Interviewer: An exposed tyrosine stands out on this face of the target, a kynureninase from an Acidimicrobiaceae bacterium, with a mostly acidic helix and an arginine close by. Here is the target sequence, possibly one domain of the protein: MLLDAGMERVYEKSVALSERFIQLSDQQLTTLGFDVRSPRNSDQRGSHVALFHPYAQAVGLALINEQAVIPDFRPPDLLRFGFAPLYTSFADVDATVDRIVDVVEGGGIDRWRDENPLVP

Interviewer: And here is the starting minibinder, 93 residues long: SELKEFAGTPIFQEFLKEFKKLVKGGASTEELAEFAVNFLEENPNVPIFRFYLSLKNSLKSMEAKSPDPAGFKAARKEFLQEFKELYVKRKNQ

Interviewer: What does the tyrosine, Y55, face in that design?

Designer: Mainly the binder's F49, on helix 4, which also covers the target's L32, H53 and I109. Helix 4 supplies most of the contacts, and helix 5 lies against the target's T30 and T31. The poses and rankings here all come from computation, not from the bench, so real binding may differ.

Interviewer: The starting design is the first reference. Take S to V at position 1 with R to W at position 50. Which way does predicted affinity shift?

Designer: S1, in the leading loop, has no steady target contact. R50, on helix 4, forms a salt bridge with the target's D110 but sits near R113, a like charge. The predicted direction is downward. W50 only grazes the target's Y55 and R113, so the likely cost is an ion pair given up for little packing. The reference stays.

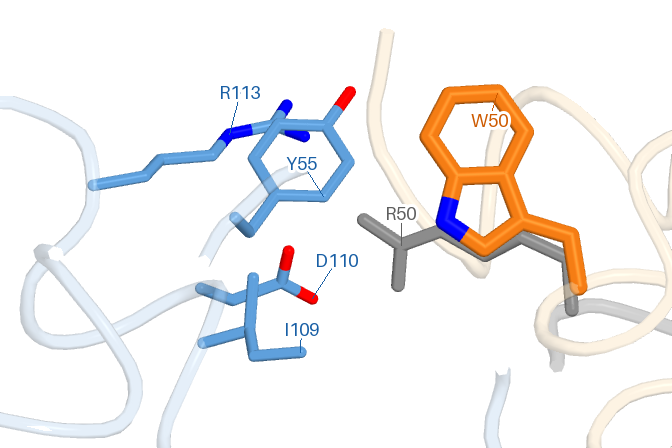
Close-up of R50W near the target's Y55, I109, D110 and R113, with the old side chain gray, the new one orange and the target's residues blue. Each close-up shows one of several predicted models, with close polar atoms joined by dashes; the text follows the consensus of the predictions, so the two can differ.

Interviewer: Next, L to I at position 3 and L to R at position 53. Is this design a predicted improvement?

Designer: L3, on helix 1, lightly touches the target's D110, and L53, on helix 4, rests on E105. No, it is a large predicted regression, and the model finds no placement it trusts. An arginine beside E105 might look attractive on charge alone, so the contacts don't explain the fall.

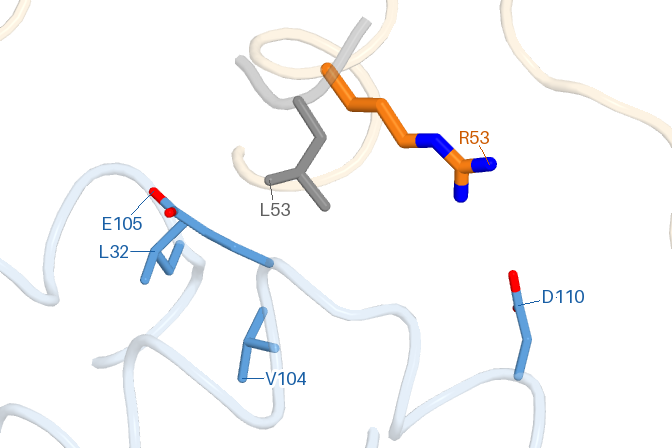
Close-up of L53R near the target's L32, V104, E105 and D110.

Interviewer: With the reference unchanged, three helix 4 mutations come together: I to S at position 48, F to Q at position 49, Y to W at position 52. Does the design retain, exceed or fall short of the reference?

Designer: I48 lies on the target's T31, F49 covers L32, H53, Y55 and I109, and Y52 covers T31 and L32. It is predicted to fall far short, again without a dependable pose. Two greasy side chains become polar at once, which probably weakens the packing, though the three can't be separated.

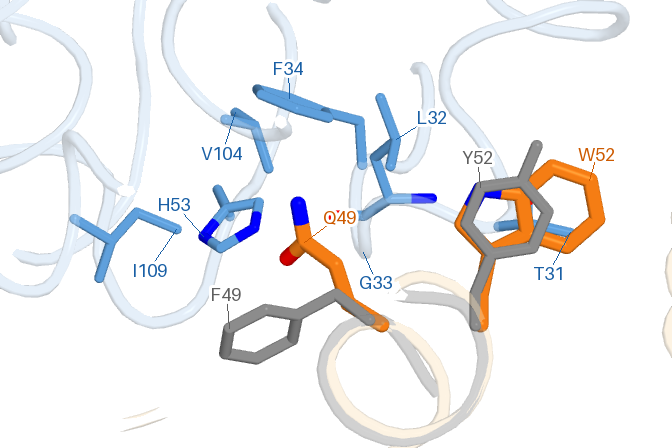
F49Q and Y52W laid onto the earlier design's pose, near the target's T31, L32, G33, F34, H53, V104 and I109.

Interviewer: From the same reference, R to Q at position 50 and Y to F at position 52. Up, down or flat?

Designer: R50 holds the salt bridge to the target's D110, and Y52 packs against T31 and L32. Down, by a wide predicted margin, with the interface left unresolved. Glutamine has no charge to pair with D110, which may contribute.

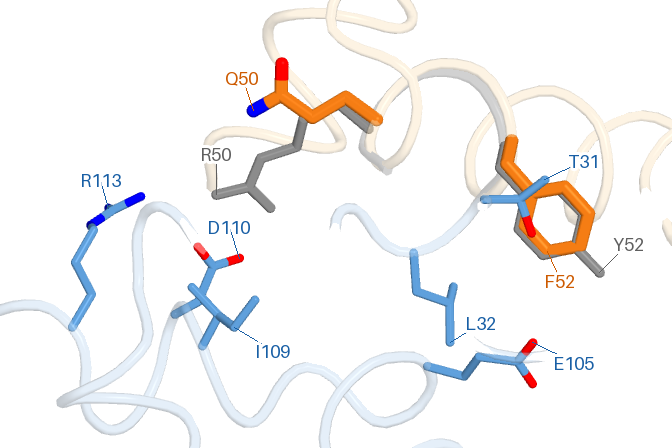
Close-up of R50Q and Y52F near the target's T31, L32, E105, I109, D110 and R113.

Interviewer: Y to F at position 52 again, now with K to R at position 84. Which direction is predicted?

Designer: Y52 covers the target's T31 and L32, and K84, on helix 5, also lies along T31. Downward, by a plain margin. The model offers no reliable pose, and both swaps are conservative, so the cause stays open.

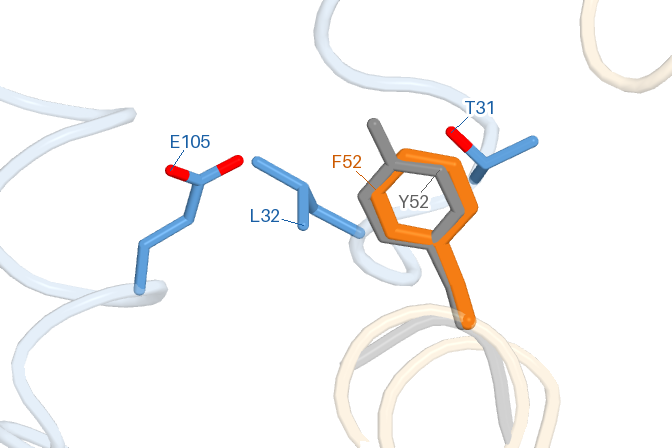
Close-up of Y52F near the target's T31, L32 and E105.

Interviewer: The reference still stands. F to Y at position 49 and Y to F at position 87: a predicted improvement?

Designer: F49 covers the target's L32, H53, Y55 and I109, while Y87, on helix 5, covers T30 and T31. No; predicted binding is neither better nor worse. Both new residues keep those contacts, as might be expected when one aromatic ring replaces another. The reference is kept.

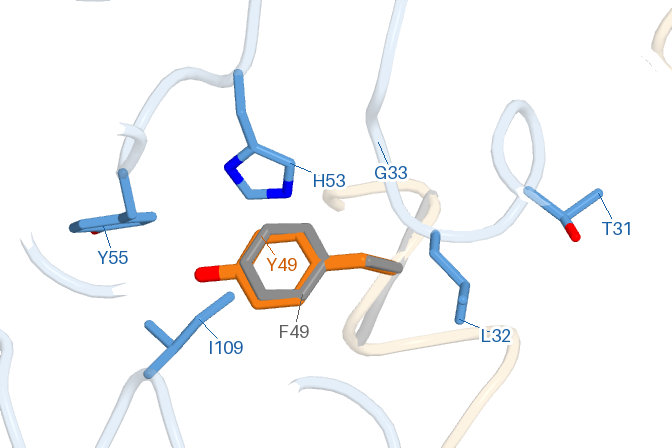
Close-up of F49Y near the target's T31, L32, G33, H53, Y55 and I109.

Interviewer: L to F at position 3, Y to M at position 52 and K to V at position 91. Retains, exceeds or falls short?

Designer: L3 lightly touches the target's D110, Y52 packs on T31 and L32, and K91, on helix 5, forms a salt bridge with D35. The prediction falls far short, with no trustworthy pose. Valine can't pair with D35, a plausible part of the loss.

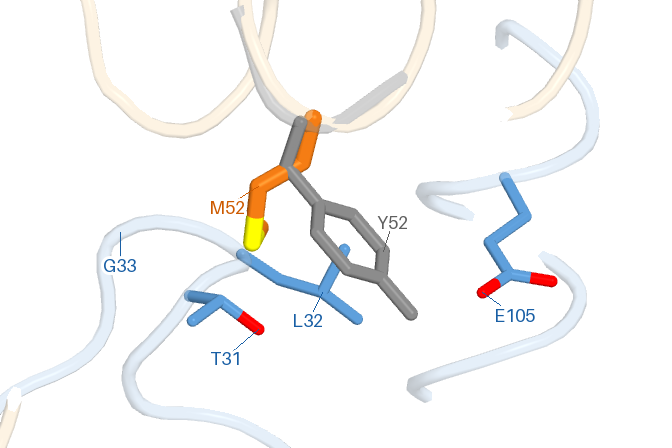
Y52M laid onto the earlier design's pose, near the target's T31, L32, G33 and E105.

Interviewer: Three tyrosines next, against the same reference: I to Y at position 48, R to Y at position 50, L to Y at position 53. Up, down or flat?

Designer: I48 touches the target's T31, R50 pairs with D110, and L53 rests on E105. Down, and steeply, in the prediction, with no settled interface. Three bulky rings on one helix may crowd the surface, but no single one can be blamed.

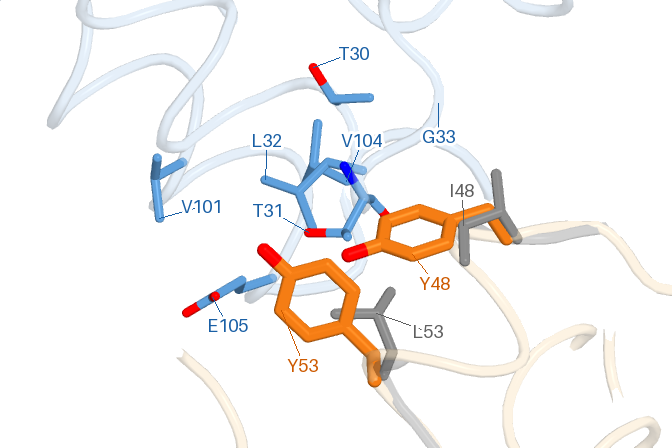
I48Y and L53Y laid onto the earlier design's pose, near the target's T30, T31, L32, G33, V101, V104 and E105.

Interviewer: F to L at position 49, R to W at position 50 and V to L at position 88. Which way does predicted affinity go?

Designer: F49 covers the target's L32, H53, Y55 and I109, R50 pairs with D110, and V88, on helix 5, touches T30. Upward, by a large predicted margin. L49 keeps L32 and Y55, W50 now packs firmly on Y55, and L88 reaches D26 as well as T30. E2 also gains a hydrogen bond to Y55. The smaller residue at 49 may leave room for tryptophan's ring, though the three mutations share the credit. All three carry forward in the new reference.

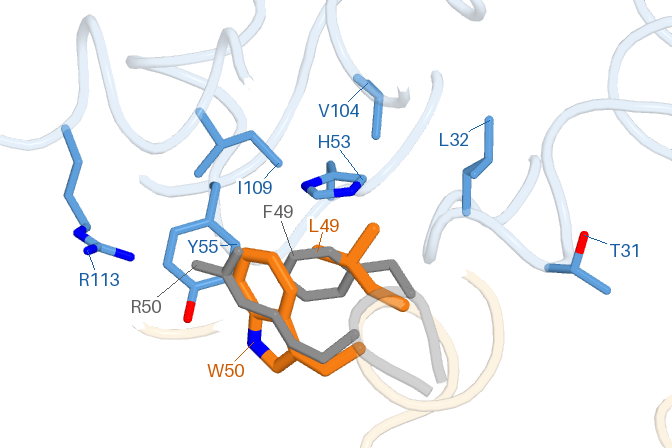
Close-up of F49L and R50W near the target's T31, L32, H53, Y55, V104, I109 and R113.

Interviewer: On that new reference, S to E at position 1 and L to N at position 49. An improvement?

Designer: S1 brushes the target's D110, and L49 packs on L32 and Y55. No, a severe predicted regression, and the pose can't be relied on. Asparagine is polar where leucine meets L32, a likely weakness.

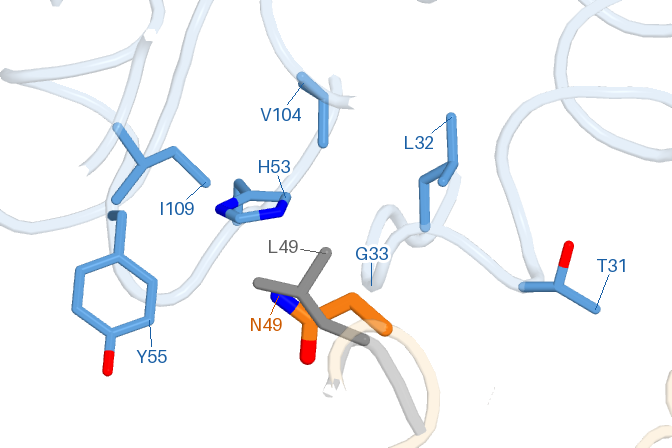
L49N laid onto the earlier design's pose, near the target's T31, L32, G33, H53, Y55, V104 and I109.

Interviewer: The reference holds. I to M at position 48 and Y to E at position 52: retains, exceeds or falls short?

Designer: I48 touches the target's T31, and Y52 covers T31 and L32. Far short, by prediction, with no clear docking. Glutamate puts a charge where an aromatic ring met L32, which probably hurts.

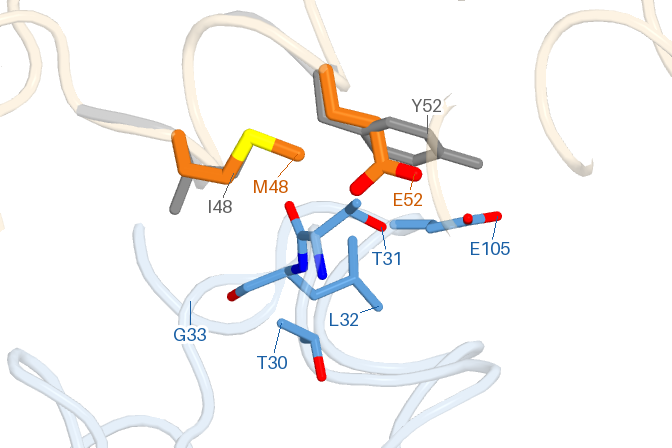
I48M and Y52E laid onto the earlier design's pose, near the target's T30, T31, L32, G33 and E105.

Interviewer: E to Y at position 2, K to N at position 56 and K to A at position 84. Up, down or flat?

Designer: E2, on helix 1, hydrogen-bonds to the target's Y55 and pairs with R113. K56, on helix 4, pairs with E105, and K84 lies on T31. Down, heavily, in the prediction, and no confident interface emerges. Losing the positive charge opposite E105 is one plausible cause among three mutations.

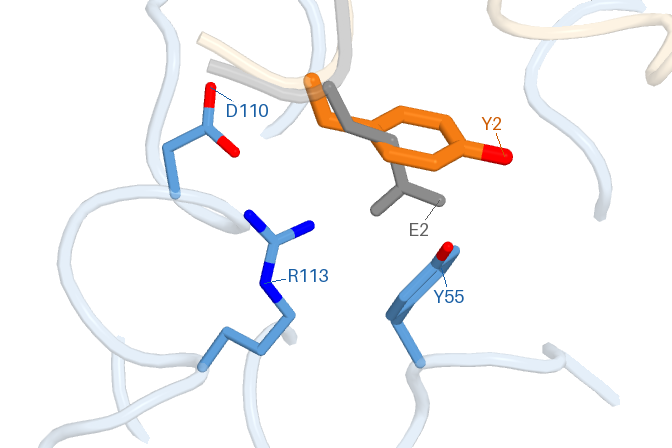
E2Y laid onto the earlier design's pose, near the target's Y55, D110 and R113.

Interviewer: Same reference, with E to R at position 2, Y to F at position 52 and F to Y at position 83. Which direction?

Designer: E2 bonds to the target's Y55 and R113, Y52 covers T31 and L32, and F83, on helix 5, touches T31. Downward, and far, by prediction. F52 and Y83 keep their contacts. R2 packs on R113, and its backbone hydrogen-bonds to D110, but two positive charges now sit close together, the likeliest problem.

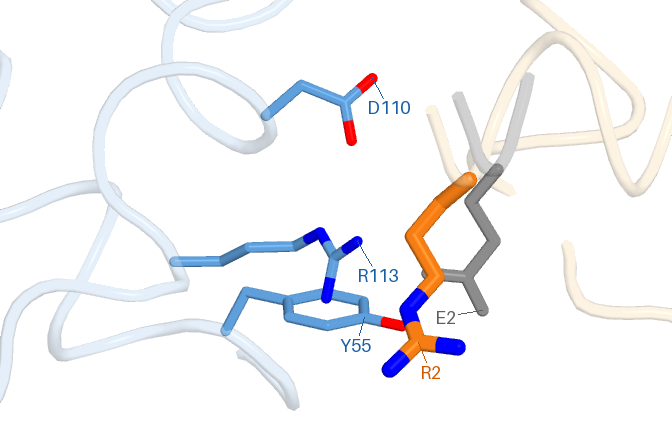
Close-up of E2R near the target's Y55, D110 and R113.

Interviewer: E to Y at position 2 returns, now with L to V at position 49. A predicted improvement?

Designer: E2 has its bonds to the target's Y55 and R113, and L49 packs on L32 and Y55. Yes, a plain improvement in the prediction. Y2 packs on Y55 and R113, its backbone hydrogen-bonds to D110, and W50 gains a hydrogen bond to Y55. V49 keeps only L32. More aromatic contact around Y55 may explain the gain, though the pair can't be split. Both mutations join the reference.

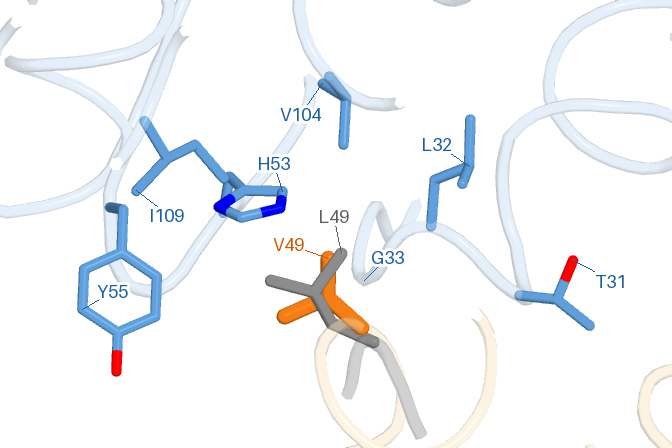
Close-up of L49V near the target's T31, L32, G33, H53, Y55, V104 and I109.

Interviewer: From this updated reference, V to Y at position 49 and L to K at position 88. Retains, exceeds or falls short?

Designer: V49 touches the target's L32, and L88 covers D26 and T30. It falls far short, as predicted. Y49 spreads over L32, G33, H53, P54 and Y55, yet W50 loses its hydrogen bond to Y55, and K88 only skims D26 and Q27. Lysine's charge near D26 apparently doesn't make up for leucine's packing.

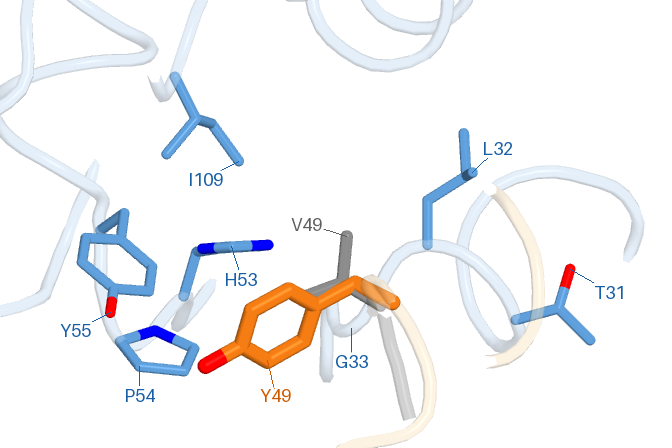
Close-up of V49Y near the target's T31, L32, G33, H53, P54, Y55 and I109.

Interviewer: The reference stays put. I to E at position 48, W to F at position 50 and F to Y at position 83: up, down or flat?

Designer: I48 and F83 both touch the target's T31, while W50 packs on Y55 and I109 and hydrogen-bonds to Y55. Down, by a large predicted margin. F50 keeps the packing but can't make the side-chain hydrogen bond, and E48 hardly meets T31. Y83 still covers T31. The lost bond and the new charge could each matter.

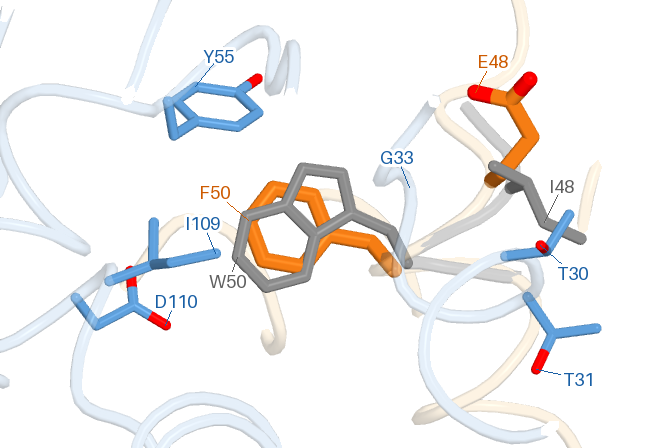
Close-up of I48E and W50F near the target's T30, T31, G33, Y55, I109 and D110.

Interviewer: S to A at position 1 and Y to V at position 2. Which direction?

Designer: S1 hydrogen-bonds to the target's D110, and Y2 packs on Y55 and R113, with a backbone hydrogen bond to D110. Downward, plainly, in the prediction. A1 still rests on D110, and V2 keeps its backbone bond and R113 but loses Y55. Valine has no aromatic ring to offer there, a likely factor.

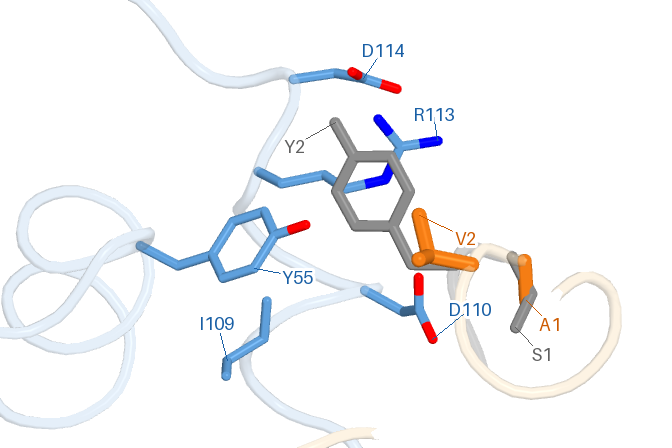
Close-up of S1A and Y2V near the target's Y55, I109, D110, R113 and D114.

Interviewer: So which design ends up as the best?

Designer: The reference carrying Y2, V49, W50 and L88, predicted to bind far better than the start: SYLKEFAGTPIFQEFLKEFKKLVKGGASTEELAEFAVNFLEENPNVPIVWFYLSLKNSLKSMEAKSPDPAGFKAARKEFLQEFKELYLKRKNQ

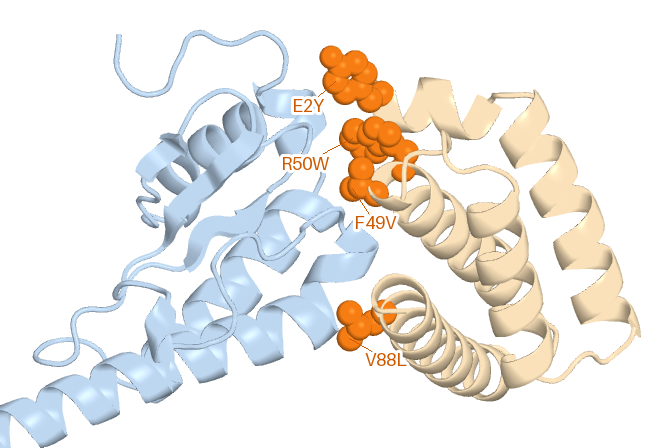
The whole final complex, with the target pale blue, the binder pale orange and the side chains that differ from the start shown as orange spheres.

Interviewer: What does this target want from a binder?

Designer: Around the target's Y55, the predictions favor aromatic residues at 2 and 50. Tryptophan at 50 needs the right neighbors, since it does poorly in the starting background without the changes at 49 and 88. Position 49 favors a modest greasy side chain against L32. Tyrosine there is tolerated early but part of a loss later, and polar Q and N appear only in losing designs.

Interviewer: And the rest of the surface?

Designer: Keep I48, Y52 and L53 over T31, L32 and E105; every replacement tried there sits in a losing design, though always with company. Leucine at 88 suits T30 and D26 better than lysine appears to. K56 and K91 answer the acidic E105 and D35, and their neutral replacements appear only in losses. Position 87 seems to accept either Y or F. Above all, avoid positive charge at 2, beside R113, and polar or charged swaps in the greasy stretch of helix 4. Most mutations arrive in groups, so these are leanings to test one at a time.